Our target was HxlR, a bacterial helix-turn-helix transcriptional activator: MIRRCDVKEVGGKSYRCFFELTMQVIGGKWKPVILYHLSQEKVLRFGALKKSLYGITQRMLTKQLRELEADRIVTRTVFNEVPPKVEYSLTELGESLIPIFLEMKKWGIRYEECIAGEVITGDTYESVDDPE

We started from this 64-residue minibinder: GDEDVDYDLVNELAVGTLSDDELDEVYAIQEAEGPGAAVRAIRRHLRKKDPELADMISYFRRRQ

Modelled complex:
């Protein structure tokens, strides 16, 4: 019988394995996509993020960003210039997720190709049942 | 009046500067009384934190 340390805690999060910890920090419907956009654009204002995230409400985006800030993944900077602005960007820790998001995107492309039944070569089309 | 306010900038400032509790109040006011009342609530909270930002909301309706 393998006896394990059942639960670890860090930063108010409880987890049994590191994959669980990662999912608590960056998982969910919106956080991975928010972080991906920030990785591509480096710095974004709230309105720009909201426009890039089809269907997200202002309240939901605010909640997501505040949680990412609390987890030290995103930085919020207020500039008291004329006109004033508020910018969001990745922390150094947040930037370390970029290779992971790139691999997630690559997998998404492979998944889309598999499900769409796209022919890789003309000779293999007959072996794929495409419902189009 | 309130109809000329740059709501995008006001919302950007609100979500970037107000606490979660203050935002919850603003959202409740917006739902009950509309966006004009929400802007006034945002200005009220900002005036406590950063009077310059609060004053700038009054001028955002004007585009240079």

The site had two neighbouring parts. The target's helices presented Phe46, Gln58 and Thr62 among the positive charges of Arg59 and Arg66, while its strands and loops offered Arg45, Arg76 and a greasy stretch around Pro84 and Val86. The binder faced them mainly with helices 1 and 2.

All structures and binding outcomes here were computed, and none was measured. Each design mutated the best binder so far, which we will call the reference.

## Design 1: Val15Tyr + Gly16Trp

In binder helix 1, Val15 lay against target Phe46, Gln58 and Thr62, and the backbone of Gly16 hydrogen-bonded to target Arg76. With both made aromatic, predicted affinity fell. No reliable bound structure emerged. The rings were probably too bulky, though neither could be blamed alone.

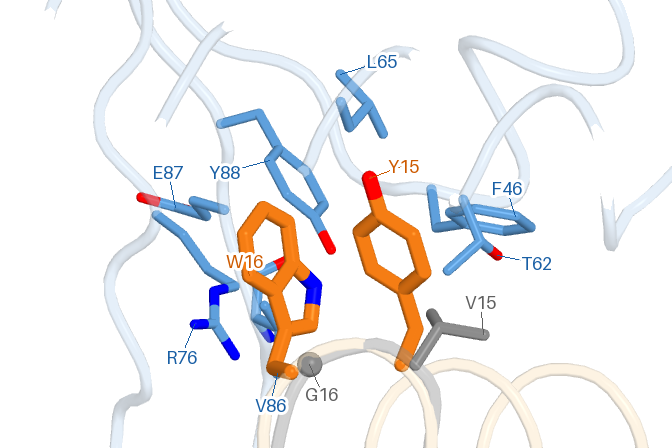
Val15Tyr + Gly16Trp laid onto the earlier pose near target Phe46, Arg76 and Val86, with old side chains gray, new ones orange and target residues blue. Throughout, dashed lines are the polar contacts of just the one model drawn; the description keeps to bonds found in a majority of the models.

## Design 2: Asp20Tyr + Tyr27Phe

In binder helix 2, Asp20 formed a salt bridge with target Arg66, while Tyr27 rested on Arg59 and hydrogen-bonded to Thr62. The pair came out ahead in the prediction and became the reference. The binder shifted: Tyr20 lay on target Thr62 and Arg66 and hydrogen-bonded to Glu69, and Phe27 covered Gln58, Arg59 and Thr62. Broader packing plausibly helped, but this design could not divide the credit.

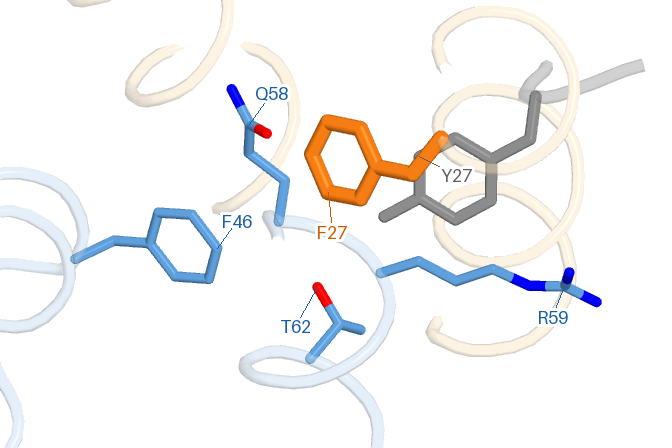
Tyr27Phe beside target Phe46, Gln58, Arg59 and Thr62.

## Design 3: Tyr20Pro + Asp21Tyr

The binder's Tyr20 touched target Thr62, Arg66 and Glu69, and its neighbour Asp21 now paired with Arg66. Replacing both was predicted to weaken binding greatly, and the model found no dependable pose. Losing a ring and a salt bridge together was a likely cause, and proline may also have constrained the backbone.

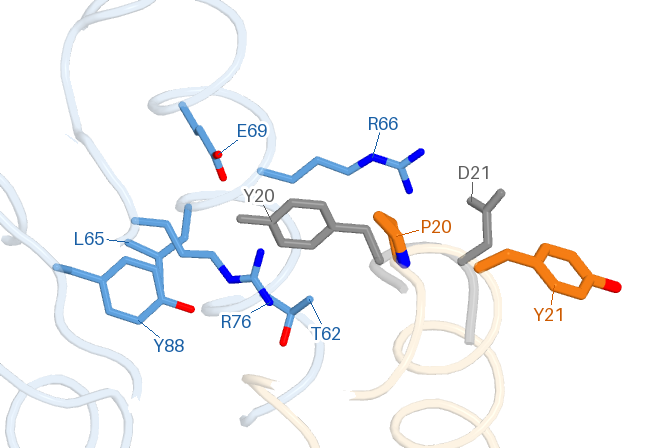
Tyr20Pro + Asp21Tyr laid onto the earlier pose near target Thr62, Arg66 and Glu69.

## Design 4: Val15Glu

Since the shift, binder Val15 had nestled against target Phe46, Val86 and Tyr88, its backbone bonded to Arg76. Glutamate there sent predicted affinity sharply down, leaving the placement uncertain. Burying a charge among hydrophobic side chains probably cost too much.

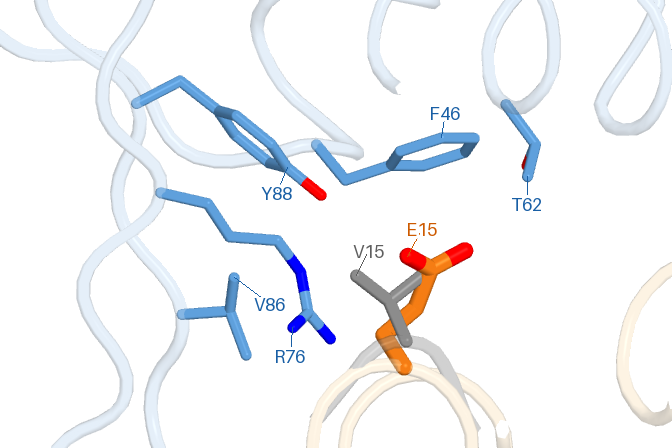
Val15Glu near target Phe46, Val86 and Tyr88.

## Design 5: Gln30Glu

Gln30, in binder helix 2, only grazed target Gln58. The glutamate version was superior by the score and took over as the reference. Glu30 made the same faint contact, so the contacts did not explain the gain. Longer-range attraction to this arginine-rich face was one possibility.

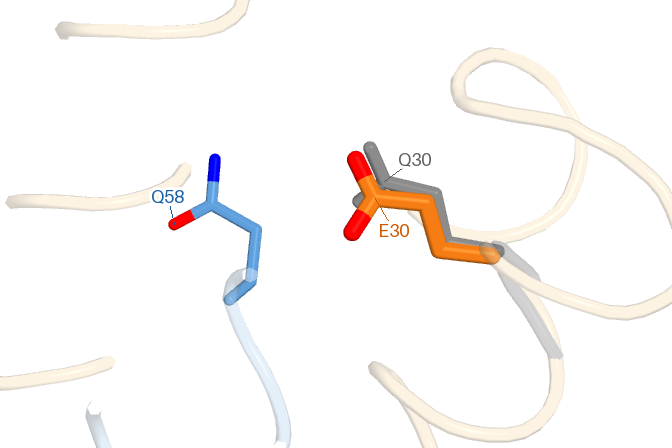
Gln30Glu beside target Gln58.

## Design 6: Phe27Tyr

Binder Phe27 sat on target Gln58, Arg59 and Thr62, and this mutation restored the original hydroxyl. It came out far behind in the prediction. The ring kept its partners, but binder Ala28 and Glu31 lost their hold on target Arg59, and Glu31 its hydrogen bond to Thr57. The hydroxyl apparently disturbed the seating of helix 2, suggesting that its removal had mattered in design 2.

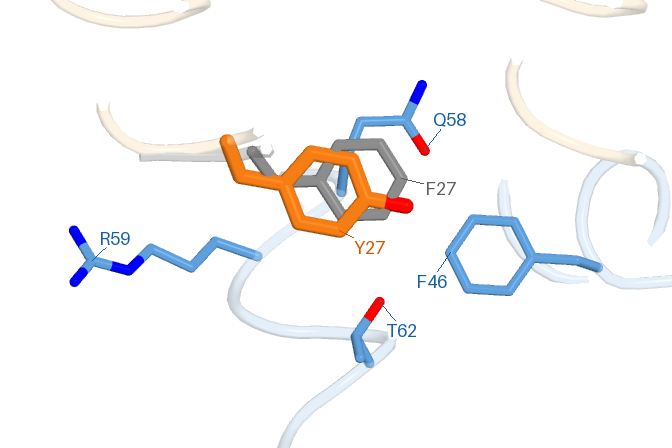
Phe27Tyr among target Phe46, Gln58, Arg59 and Thr62.

## Design 7: Tyr20Asp

Next the binder's Tyr20, spanning target Thr62, Arg66 and Glu69, went back to aspartate. This was expected to hurt binding. Asp20 regained its salt bridge to Arg66 but reached neither Thr62 nor Glu69, and binder Asp21 lost its own bridge to that arginine. A ring beside an acid seemed to use this patch better than two acids did.

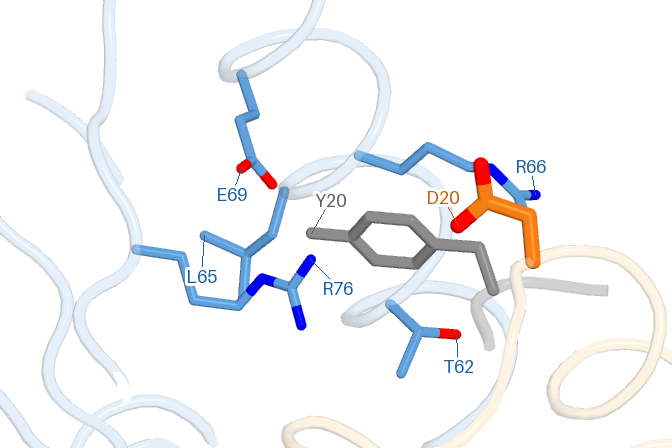
Tyr20Asp near target Thr62, Arg66 and Glu69.

## Design 8: Glu31Asp

Glu31, in binder helix 2, hydrogen-bonded to target Thr57 and leaned on Arg59. Shortening it left predicted affinity about level, and the reference stayed. Asp31 hardly reached either partner, so those contacts probably contributed little as long as the charge remained.

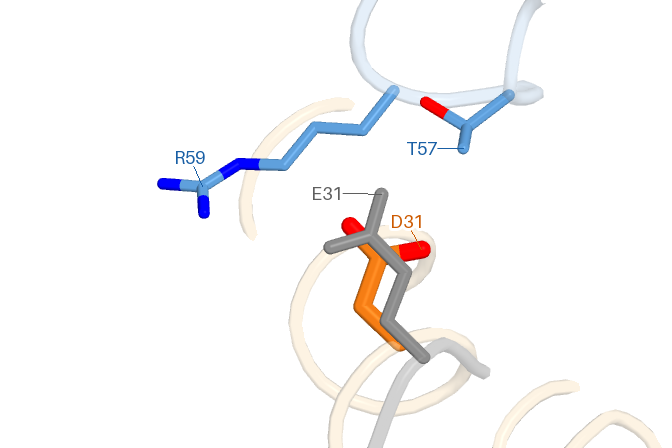
Glu31Asp beside target Thr57 and Arg59.

## Design 9: Gly16Tyr

Binder Gly16 made only glancing contact with target Val78, Pro84 and Val86. With tyrosine in its place, predicted affinity dropped. Yet Tyr16 packed against all of them and hydrogen-bonded to Asn80 and, through its backbone, Arg76, while binder Met56 moved from target Val82 to Pro84. The added contacts did not account for the drop; perhaps accommodating the ring strained the fit.

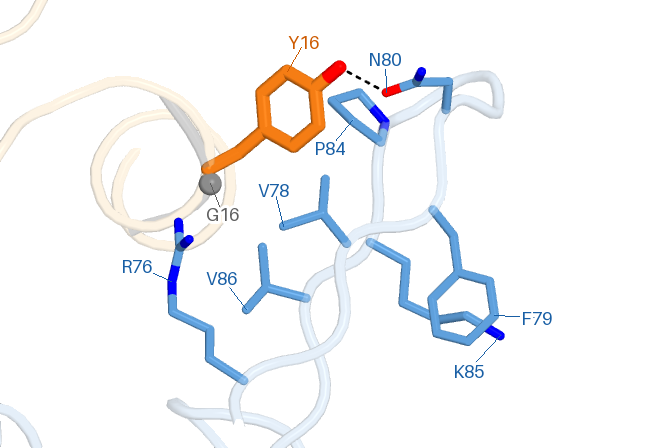
Gly16Tyr near target Arg76, Val78, Asn80, Pro84 and Val86.

## Design 10: Glu12Arg + Leu13Asn

In binder helix 1, Glu12 formed a salt bridge with target Arg45 and a hydrogen bond to the backbone of Gly47, while Leu13 lay on Pro84. The double mutant was far inferior by the score. Arg12 put a positive charge next to Arg45, and Asn13 touched Pro83 instead of Pro84. Repulsion was the obvious suspect, although losing the leucine could also have contributed.

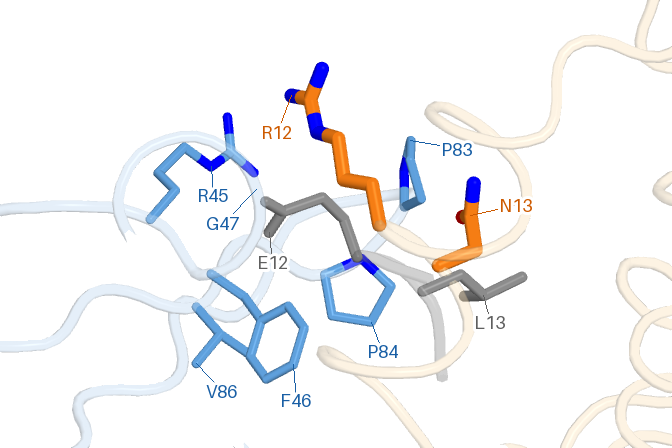
Glu12Arg + Leu13Asn near target Arg45, Gly47, Pro83 and Pro84.

## Design 11: Glu12Phe

Here binder Glu12, the partner of target Arg45 and Gly47, was changed alone. Phenylalanine was predicted to weaken binding severely, and no convincing complex formed in the model. A ring could supply neither the charge nor the hydrogen bond, which probably anchored this part of helix 1.

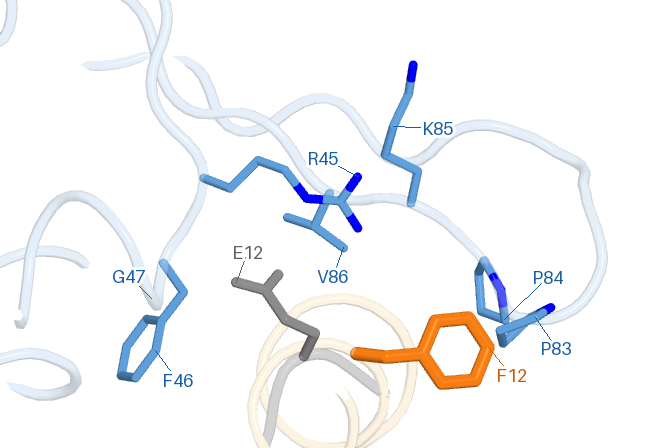
Glu12Phe laid onto the earlier pose near target Arg45, Phe46 and Gly47.

## Design 12: Gly16Ala

We returned to binder Gly16, just brushing target Val78, Pro84 and Val86, and added a methyl group. Predicted affinity rose, making this the new reference. Ala16 settled against target Pro84, Lys85 and Val86; binder Glu12 gained packing on Arg45, while Val15 lost touch with Tyr88. Alanine likely filled a gap too small for a ring, and it also favors a helix more than glycine does.

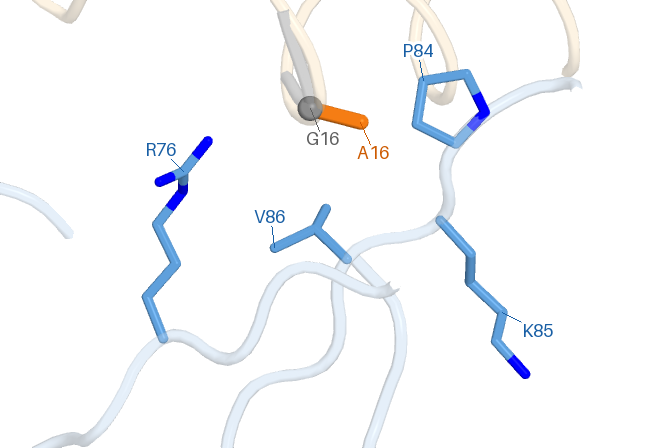
Gly16Ala beside target Pro84, Lys85 and Val86.

## Design 13: Val15Ile

Binder Val15 now rested on target Phe46 and Val86, with its backbone bond to Arg76. Isoleucine, one carbon larger, finished behind in the prediction. It kept those contacts and reached Tyr88, and binder Asn11 and Glu30 gained hydrogen bonds to target Gln58. Nothing in these contacts explained the loss, though valine may already have filled the available room.

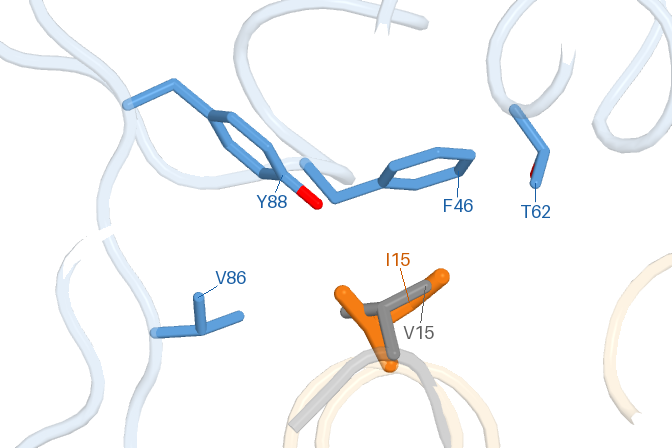
Val15Ile among target Phe46, Val86 and Tyr88.

## Design 14: Glu12Asp

Binder Glu12 lay along target Arg45, paired with its charge and bonded to the Gly47 backbone. The shorter acid was expected to hurt. Asp12 preserved the salt bridge and the hydrogen bond but no longer packed against Arg45. Length therefore seemed to matter as well as charge.

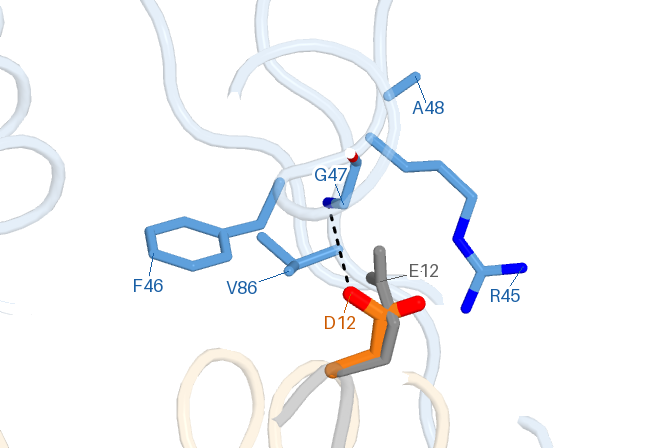
Glu12Asp near target Arg45, Phe46 and Gly47.

## Design 15: Glu30Lys

Binder Glu30 scarcely touched target Gln58. When its charge was reversed, predicted affinity fell steeply. Lys30 found no stable partner and the binder shifted, with Glu12 losing target Gly47 and Val15 leaving Arg76 and Val86 for Gln58 and Arg66. Glutamate, glutamine and lysine thus ranked as we would expect if the target's positive charge acted at a distance.

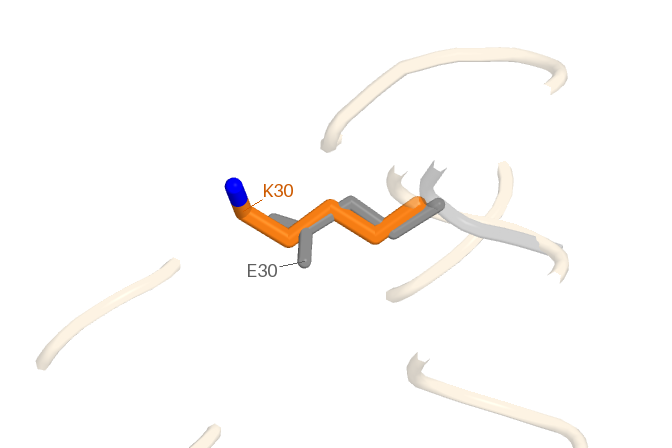
Glu30Lys with the old binder laid onto the new pose and no target residue close enough to draw.

## Design 16: Leu23His

Leu23, in binder helix 2, pressed against target Thr62. The histidine mutant proved much inferior by the score and could not be placed with confidence. A rigid, polar ring presumably made a poor substitute for leucine in this close contact.

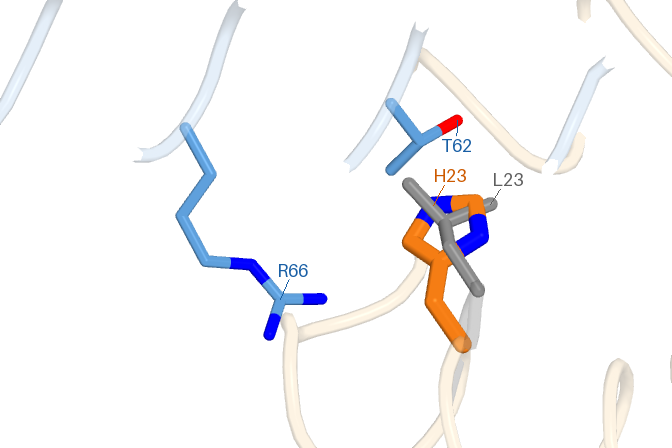
Leu23His beside target Thr62 and Arg66.

## Design 17: Phe27Asp

Binder Phe27 lay across target Gln58 and Arg59. Aspartate was predicted to weaken binding drastically, and no trustworthy pose remained. Although an acid might have paired with Arg59, this result and the tyrosine one suggested that the spot needed a nonpolar surface.

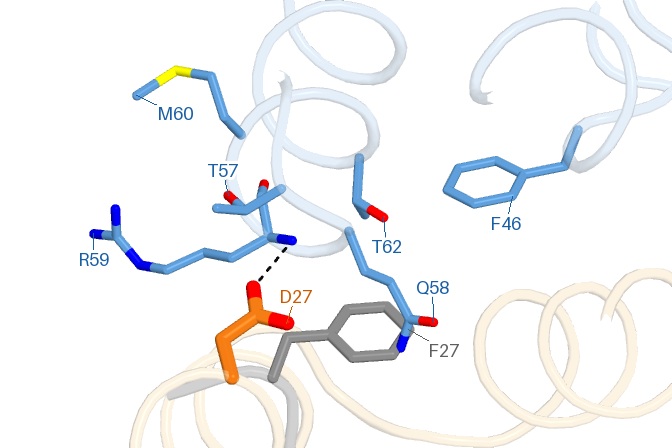
Phe27Asp near target Phe46, Gln58, Arg59 and Thr62.

## Design 18: Tyr20Glu + Phe60His

Binder Tyr20 contacted target Thr62, Arg66 and Glu69, while Phe60, in a loop after helix 4, touched target Pro83. Together the mutations came out well behind in the prediction, by a large margin. Glu20 formed a salt bridge with Arg66, but binder Asp21 lost its own, Leu23 came off Thr62, and His60 made no lasting contact. This echoed Tyr20Asp, although either mutation could have driven the loss.

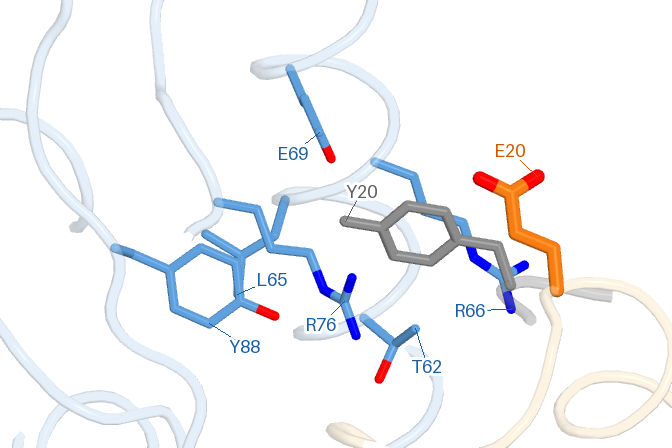
Tyr20Glu near target Thr62, Arg66 and Glu69.

## What the predictions favored

The best binder overall was design 12, carrying Gly16Ala + Asp20Tyr + Tyr27Phe + Gln30Glu. It was far superior to the start by the score, with a confidently predicted interface.

Its sequence was: GDEDVDYDLVNELAVATLSYDELDEVFAIEEAEGPGAAVRAIRRHLRKKDPELADMISYFRRRQ

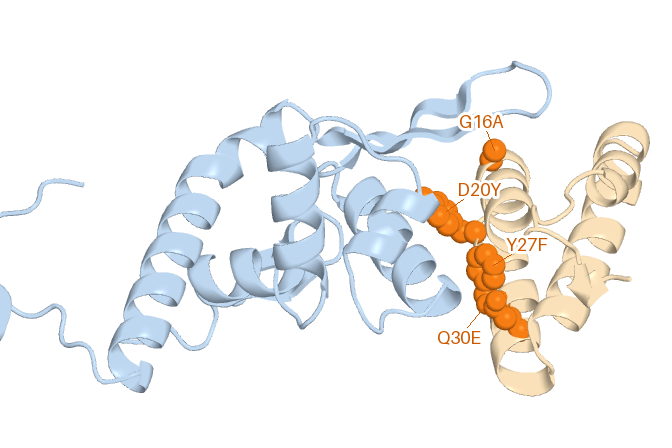
The final complex, with the target pale blue, the binder pale orange and side chains that differ from the start as orange spheres.

On binder helix 1, the predictions favored a full-length glutamate at position 12 for target Arg45 and Gly47, valine at 15 against Phe46 and Val86, and alanine at 16 against Pro84 through Val86. Small hydrophobic side chains suited those last two positions, and larger ones fared worse even when they added contacts.

On helix 2, they favored tyrosine at 20 across target Thr62, Arg66 and Glu69, leucine at 23 on Thr62, and phenylalanine at 27 on Gln58 and Arg59. Acids surrounded this packing: binder Asp21 paired with target Arg66, Asp24 with Arg59, and Glu30 probably acted from farther away. Either acid served at 31. Binder Leu13, Leu53, Met56 and Phe60 covered the target's Val82 to Pro84 loop, though none was tested alone.

The changes to avoid were positive charge facing this arginine-rich surface, loss of the glutamate at 12, extra bulk at 15 or a ring at 16, an acid replacing the tyrosine at 20, and polar groups at 15, 23 or 27. In the predictions, this target preferred closely fitted packing with negative charge around its edges.